The target is a bacterial BtpA/SgcQ family protein.

Its sequence: MNILEEMFGVKKPIIGMVHFPPLPGSPLYDSGGGMKKIMDITLRDTEALLEAGFDGVSFSNEGDRPYMSNVSKVTVAAMSALITEAKKVVDRPFGLSVLADPEAAISIGTAVEADFVRTFLSWVFVGDWGMVDPDAGKLQRLKASINGEFKVFANISGHTEPLGGRRLEDIARGAVKFGLADAVCLAGTTAGSEIPEEDLLMARKGSVGRPVIVGTGTTIDNIEKMLTLGDGIIMGTSVKVDGDTFKPVDKKRAKEFMEKAKHLREKLP

Our starting minibinder: MSLSDSEIDELFFELVKRRLEEFEEELRRRTSDPEEILELIIERIRAKARRYGLSPEEVREYIEYFRERV

Predicted complex (target, then binder):
């Protein structure tokens, strides 16, 4: 029994993303609606995922593009407030990510008593976000010093490419053995793109028994393949209105997706 | 999924081979020149070698498989 099965109480758990609209201080923030509008949207999406039967939820500041590697105190305060209120309606495991900022993710995760944090933890990545060079030694010491008890789901690929030619197997091993990750996460090259099956196999070999999470790119058409190769799924874009990352959770799409997912899990070994 | 390292290696090898065969079929829709097909497959094998860290022996094994097919 792996740590995902222990945490969620089911094999191959499906985690639904709650994407915050732009937060105060970000370029696309709607000051006319303010935190009240953000909270209403957050609760609506959270409840839609729970009603659809997702095994857990994860909160992120997806609307805060372009992302910062060192978010402001305003961002930390806003996310902490939103998650503290939203978690009151959540009766299953929940987590969060702060895009590009692992230190903020650990800090918020501790404050809101999250079950997991998805973050960059080790190695170096480059792309539109710039250079993402997390310091696993510093991050794990921070987590320990503030008694962060959440599990760490480490990003090892995605829209930020790993720097250099290091094999994905070895990047995964480094995240687990050196970085002390509890699981590894993969993402496609762009938001919503499918992860190559080869990447999932190499990540599994490198993770040395830790779970491999399909972090993006799952659709109703490819979910059987993703459930076969992955140990859990983080689901965002496919269950949004029109499949658009920045639109609300579509209750009908979310429910149809989870019905298929549950059926497929019953057939897997 | 509780697979041994050797089971993962076997699945990976077969998966890559199937993806290359699919690529070969796609190339045949665009050209009938067997030398051009083989050259493009070899380029793809080398790209996968860089991405996944394939050994020179693994690269030779893939190339030999497709050389005999094309």
């Amino acid at each position: 029994m792996n740590i995902l099965e222990e945490m969620f109480g089911v094999k191959k758990p499906i985690i639904g993303m709650v994407h915050f609209p732009p937060l105060p201080g970000s370029p696309l923030y709607d000051s006319g609606g303010g935190m009240k509008k953000i909270m209403d949207i957050t609760l609506r999406d959270t409840e839609a995922l729970l009603e659809a039967g997702f095994d857990g939820v994860s909160f992120s500041n997806e609307g805060d593009r372009p992302y910062m590697s060192n978010v402001s105190k305003v961002t930390v305060a806003a996310m902490s407030a939103l998650i503290t209120e939203a978690k009151k309606v959540v009766d299953r495991p929940f987590g969060l990510s702060v895009l590009a900022d692992p230190e903020a993710a650990i800090s918020i995760g501790t404050a809101v008593e999250a079950d997991f944090v998805r973050t960059f933890l080790s190695w170096v990545f480059v792309g539109d976000w710039g250079m993402v060079d997390p310091d696993a030694g510093k991050l794990q010491r921070l987590k320990a010093s503030i008694n962060g008890e959440f599990k760490v789901f480490a990003n090892i690929s995605g829209h930020t490419e790993p720097l250099g030619g290091r094999r994905l197997e070895d990047i995964a091993r480094g995240a687990v053995k050196f970085g002390l990750a509890d699981a590894v996460c993969l993402a496609g090259t762009t938001a919503g793109s499918e992860i190559p099956e080869e990447d999932l196999l190499m990540a599994r070999k490198g993770s040395v028994g830790r779970p491999v999470i399909v972090g993006t790119g799952t659709t109703i058409d490819n979910i059987e393949k993703m459930l076969t190769l992955g140990d859990g799924i983080i689901m965002g874009t496919s269950v949004k209105v029109d499949g658009d990352t920045f639109k609300p959770v579509d209750k009908k799409r979310a429910k149809e997706f989870m019905e298929k997912a549950k059926h497929l899990r019953e057939k897997l070994p | 999924m509780s697979l041994s390292d050797s089971e993962i290696d076997e699945l990976f090898f077969e998966l890559v081979k199937r993806r290359l065969e699919e690529f070969e079929e796609e190339l045949r829709r665009r050209t009938s020149d067997p030398e051009e097909i083989l050259e493009l497959i070899i380029e793809r094998i080398r790209a996968k070698a860089r991405r996944y860290g394939l050994s020179p022996e693994e690269v030779r094994e893939y190339i030999e498989y497709f050389r005999e097919r094309v």

Nobody has measured binding here, so every structure and outcome we discuss is a computed prediction.

We begin with Ile8Val+Glu10Lys on the binder, and predicted affinity decreases relative to the starting design. Both mutations lie in the binder's first helix, where one shortens a hydrophobic side chain and the other reverses a charge. Neither design can be placed reliably on the target, so we have no contacts to explain the drop. We keep the starting design.

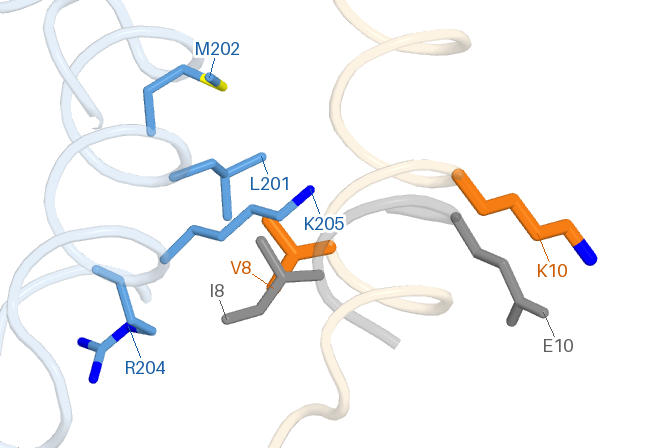
Ile8Val+Glu10Lys near target Leu201, Met202, Arg204 and Lys205, with old side chains in gray, new ones in orange and target residues in blue. Here and below, any dashes link polar atoms that lie close in one sampled model; the text goes by what most predictions agree on, which may be fewer bonds.

Relative to the starting design, Met1Leu makes an equivalent binder in the prediction. This exchanges one hydrophobic side chain for another in the loop at the binder's amino terminus. How the binder sits on the target remains uncertain, and we leave the mutation behind.

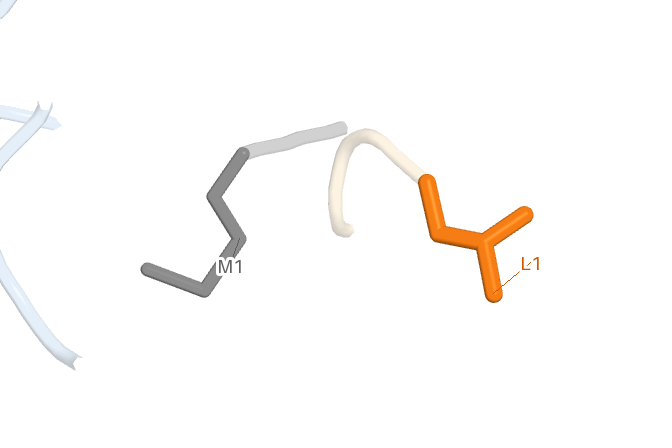
Met1Leu, with the old binder laid onto the new pose and no target residue near enough to draw.

Swap in Met1Leu+Leu15Ala and we end up with a stronger predicted binder. An unresolved complex now takes a definite shape: binder Ala15, in the first helix, rests against target Glu197, while Leu1 grazes target Arg204. Since Met1Leu alone made no real difference, we can infer that Leu15Ala drives the gain, by itself or together with Leu1. Perhaps alanine fits against this target helix more easily than leucine does. This becomes the best design so far.

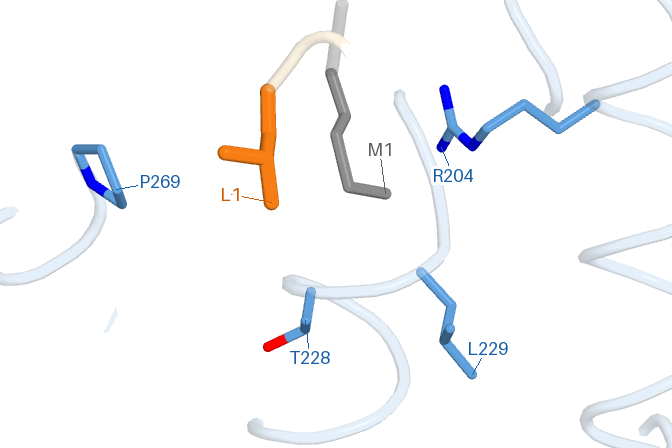
Met1Leu with target Arg204, Thr228, Leu229 and Pro269.

The Ala15Gly+Arg18Lys variant is expected to bind less tightly than the best design so far. Before the change, binder Ala15 touches target Glu197 and binder Arg18 forms a salt bridge with that same glutamate; afterward, there is no dependable placement. Glycine removes the contacting methyl group and tends to loosen a helix, while lysine keeps the charge but lacks arginine's broad hydrogen-bonding group. Either could matter, and we keep neither.

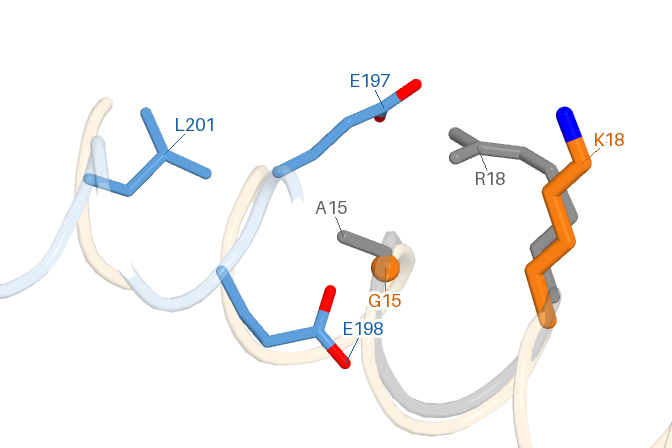
Ala15Gly+Arg18Lys beside target Glu197, Glu198 and Leu201.

As a variant of the best design so far, Ile8Val is a weaker binder in the model. Binder Ile8 nestles against target Leu201, Arg204 and Lys205, and with valine the docking becomes uncertain. Remember that arginine and lysine have long hydrocarbon stems, so together with a leucine they can offer a greasy surface. Valine, one carbon smaller, probably covers it less well. Ile8 stays.

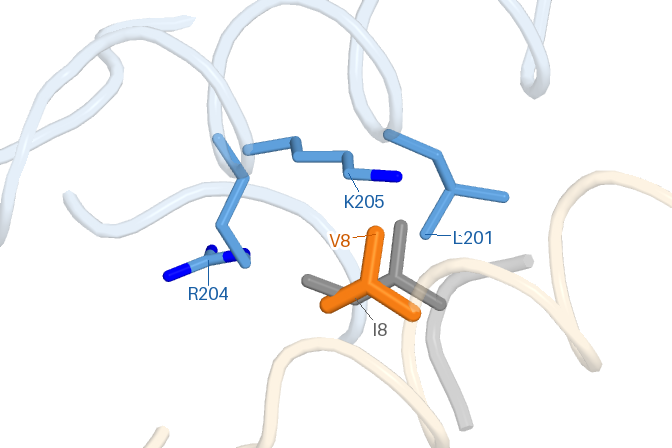
Ile8Val with target Leu201, Arg204 and Lys205.

For Ala15His+Arg51Glu, the prediction flags a large loss of affinity. Arg51, in the binder's second helix, makes salt bridges with target Glu161 and Asp199, and binder Ala15 lies against target Glu197. The variant no longer finds a clear position. Putting a glutamate opposite acidic residues plausibly turns attraction into repulsion, though we cannot separate that from the effect of the histidine. We discard both.

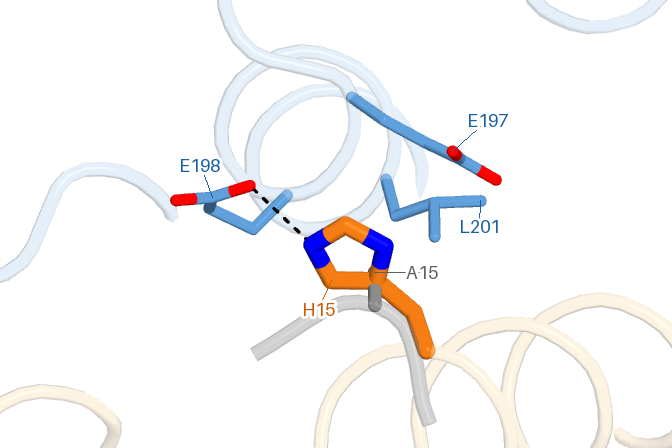
Ala15His next to target Glu197, Glu198 and Leu201.

With Val16Ser+Ser55Pro on the binder, computed affinity increases relative to the best design so far. Binder position 16, in the first helix, contacts target Glu198 as either valine or serine, and position 55, in a loop, has no lasting contact either way. Elsewhere, binder Arg51 gains a hydrogen bond from its backbone to that of target Leu168. A small polar serine may suit the glutamate better, and proline may stiffen the loop and help position the second helix. We cannot divide the credit, and both go forward.

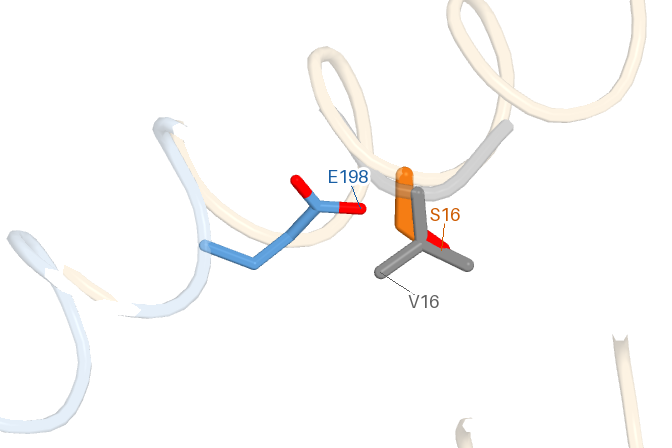
Val16Ser beside target Glu198.

Relative to that design, Ser16Arg+Arg18Gln makes a far poorer predicted binder. Binder Ser16 had been touching target Glu198, with binder Arg18 paired to target Glu197, and now the complex is poorly defined. You might expect a new arginine to be welcome near these acids, but it may be too bulky at position 16, and neutral glutamine cannot replace a salt bridge. Neither mutation is retained.

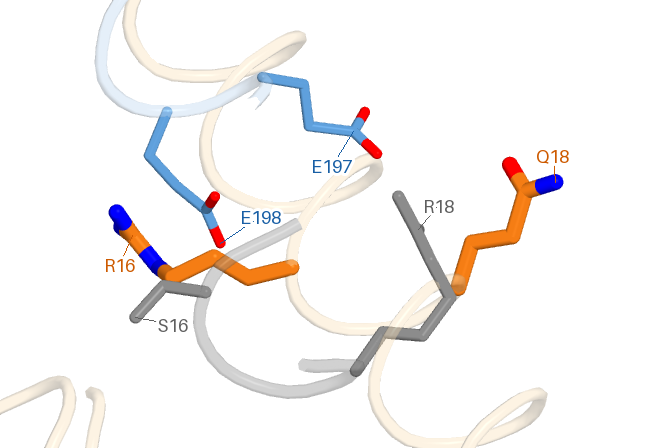
Ser16Arg+Arg18Gln with target Glu197 and Glu198.

Swap in Leu3Val+Phe12Val and the modelled binder ends up stronger. In the opening loop, binder Leu3 only brushed target Arg204, and Val3 makes no persistent contact. In the first helix, Phe12 lay against target Glu198 and Met202, and Val12 keeps those neighbors while adding Leu201.

The surroundings adjust too. Binder Ala15 now reaches target Glu198, and binder Ser16 trades simple contact with that glutamate for a hydrogen bond, although Ile8 loses touch with target Arg204. One reading is that the smaller valine at position 12 lets the helix seat more snugly, but the mutations arrive together. We carry both forward.

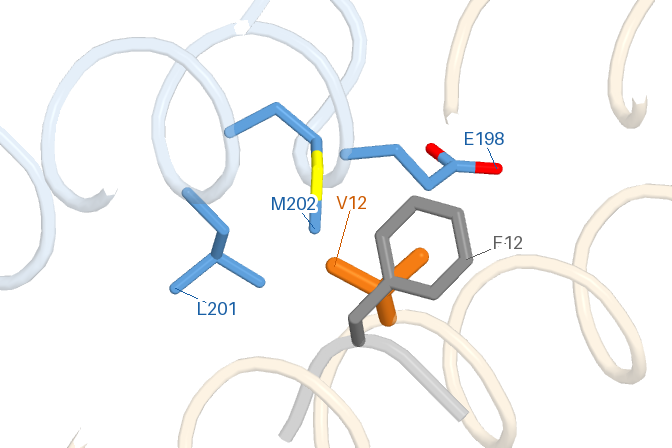
Phe12Val among target Glu198, Leu201 and Met202.

The Ser16Leu+Arg19Lys variant is predicted to bind much less tightly than the best design so far. We start with binder Ser16 hydrogen-bonded to target Glu198, and binder Arg19, a helical turn away, bridging to the same glutamate while leaning on target Pro196. We end without a trustworthy arrangement. Leucine has no hydroxyl and may crowd the carboxylate, though the lysine could also contribute. We set the pair aside.

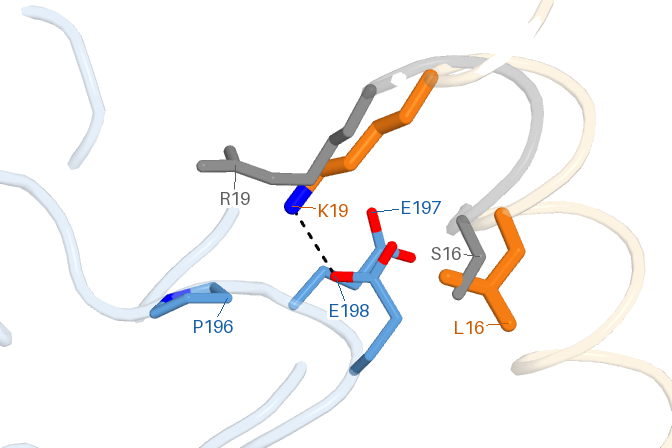
Ser16Leu+Arg19Lys near target Pro196, Glu197 and Glu198.

As a variant of the best design so far, Ala15Phe is computed to be about equally effective. The ring keeps alanine's contacts with target Glu197 and Glu198 and adds Leu201. Meanwhile, binder Arg18 loses its salt bridge to target Glu197, and binder Arg19 leaves target Glu198 for Glu194 and Glu197, coming close to the like charge of target Lys225. The gains and losses may cancel. Notice that a large residue can fit here, so size alone cannot explain the earlier result with leucine. We stay with Ala15.

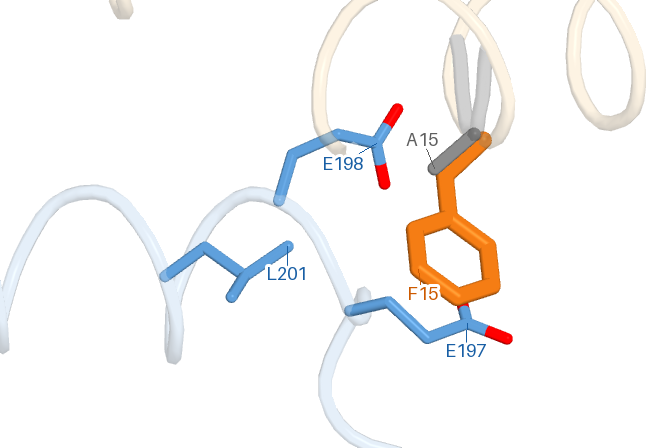
Ala15Phe with target Glu197, Glu198 and Leu201.

For Arg19Ser, the prediction flags a gain in affinity. Binder Arg19 had contact with target Pro196 and a salt bridge to target Glu198, whereas serine only skims Glu198. The contacts do not explain the improvement. Possibly holding a long, flexible arginine in place costs more than its salt bridge returns. Ser19 joins the best design so far.

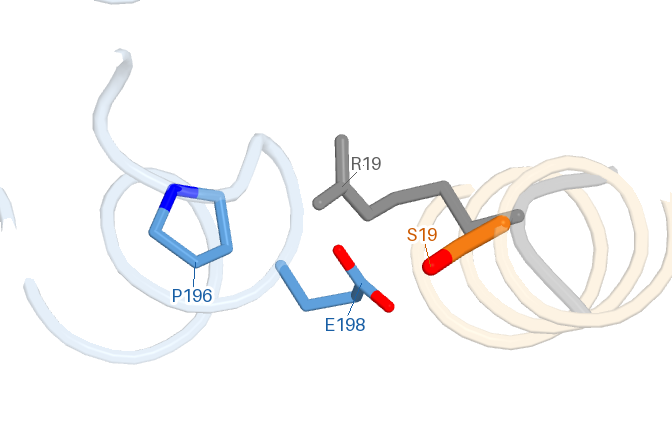
Arg19Ser beside target Pro196 and Glu198.

With Ser16Thr on the binder, predicted affinity roughly matches the best design so far. Serine both presses against target Glu198 and hydrogen-bonds to it, while threonine makes only glancing contact. Binder Val12 also loses touch with that glutamate, but binder Ser19 picks up a hydrogen bond to it, which may compensate. We keep Ser16.

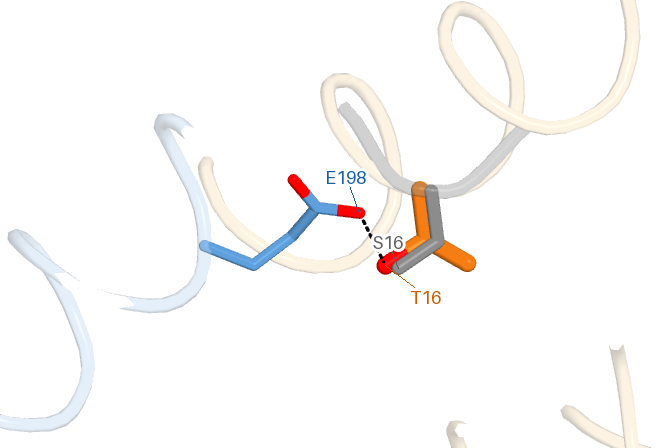
Ser16Thr next to target Glu198.

Relative to the best design so far, Leu1Met+Ser16Val makes a poorer binder in the model. Binder position 1 lies against target Arg204 with either side chain. Val16 still touches target Glu198 but cannot make serine's hydrogen bond, and binder Val12 and Ala15 both lose contact with that glutamate. This points toward position 16, although the variant does not isolate it. We take neither mutation.

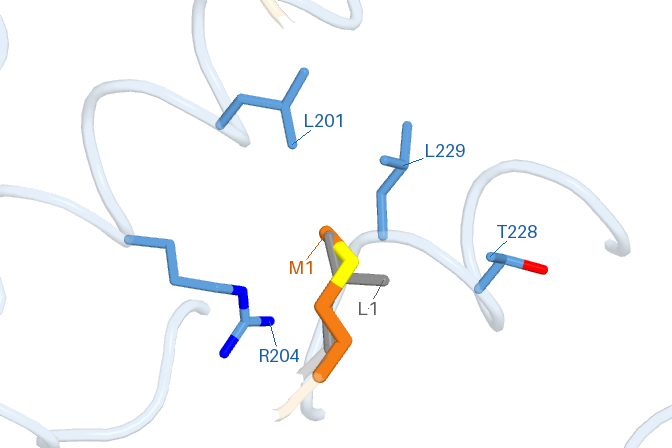
Leu1Met with target Leu201, Arg204, Thr228 and Leu229.

Swap in Asp5His and the binder ends up weaker, by prediction. This position, early in the binder's first helix, contacts target Lys205 both before and after, so the contacts alone give no explanation. A reasonable inference is that aspartate's negative charge complements the lysine even without a salt bridge, an attraction that a mostly neutral histidine gives up. Asp5 stays.

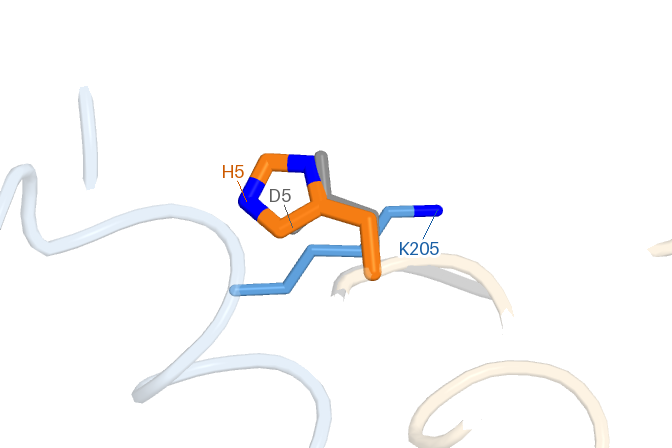
Asp5His beside target Lys205.

The Asp5Gln+Ile8Phe variant is expected to bind far less tightly than the best design so far. Binder Asp5 had rested on target Lys205, and binder Ile8 on target Leu201 and Lys205; now the binder has no settled position. Glutamine removes the negative charge, and a rigid phenyl ring may fit badly where isoleucine sat. Both ideas agree with the single mutations we have seen at these sites, and we drop the pair.

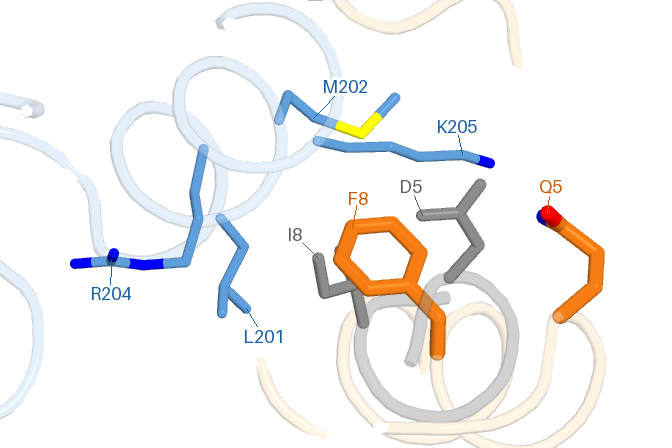
Asp5Gln+Ile8Phe near target Leu201, Met202, Arg204 and Lys205.

As a variant of the best design so far, Ile8Met+Glu24Leu is a much weaker predicted binder. Binder Met8 keeps isoleucine's contacts with target Leu201 and Lys205 and even adds Arg204, while position 24, farther along the first helix, has no stable contact before or after. Nothing in those contacts accounts for the loss. Methionine's flexibility may be costly, or replacing the glutamate may disturb the binder itself. Neither is kept.

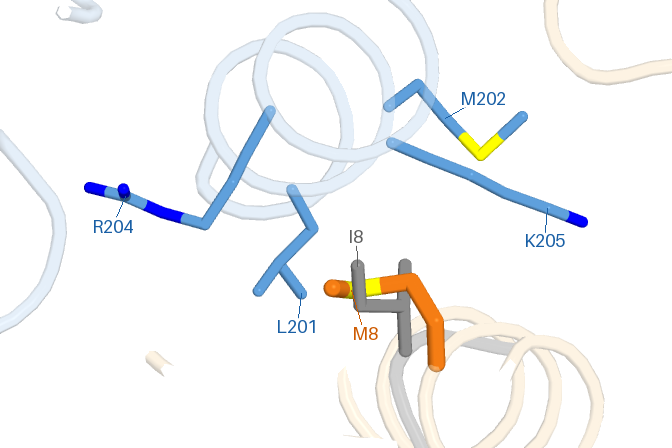
Ile8Met with target Leu201, Met202, Arg204 and Lys205.

So the best design overall is the one we reached with Arg19Ser. It carries Met1Leu+Leu3Val+Phe12Val+Leu15Ala+Val16Ser+Arg19Ser+Ser55Pro, has a confidently modelled interface, and is predicted to bind far better than the starting design.

Here is its sequence: LSVSDSEIDELVFEASKRSLEEFEEELRRRTSDPEEILELIIERIRAKARRYGLPPEEVREYIEYFRERV

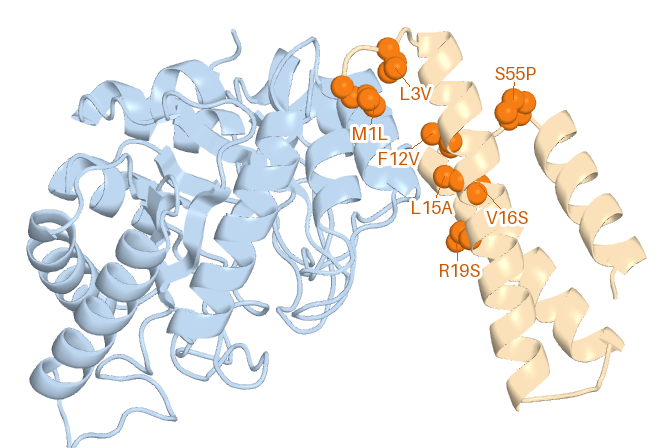
The whole final complex, with the target in pale blue, the binder in pale orange and the side chains that differ from the start as orange spheres.

What, then, does this target want? The predictions favor a binder helix that lays a hydrophobic strip, made of Ile8, Leu11 and Val12, across target Leu201, with Val12 also reaching target Met202. Isoleucine is preferred at position 8, where every variant carrying a replacement fares worse. At one end of the strip, binder Leu1 rests on target Arg204, and acidic residues face target Lys205, Asp5 through close contact and Asp9 through a salt bridge.

At the other end the target is acidic. There the predictions favor alanine at binder position 15, with phenylalanine tolerated, a small hydroxyl-bearing residue at 16 facing target Glu198, and serine over arginine at 19. Positive charges sit at particular places: binder Arg18 pairs with target Glu197, binder Lys48 with target Glu198, and binder Arg51 with target Glu161 and Asp199, while its backbone hydrogen-bonds to target Leu168. Binder Tyr52 lies across target Glu198, Asp199 and Met202 and hydrogen-bonds to Asp199.

The predictions argue against shortening binder Ile8 or giving up the charge of Asp5. With less certainty, because the evidence comes from paired mutations, they also discourage bulky or greasy residues at position 16, glycine or histidine at 15, and replacing Arg18 or Arg51. What they favor throughout is a close fit with well-placed charges, and an extra contact is no guarantee of a better design.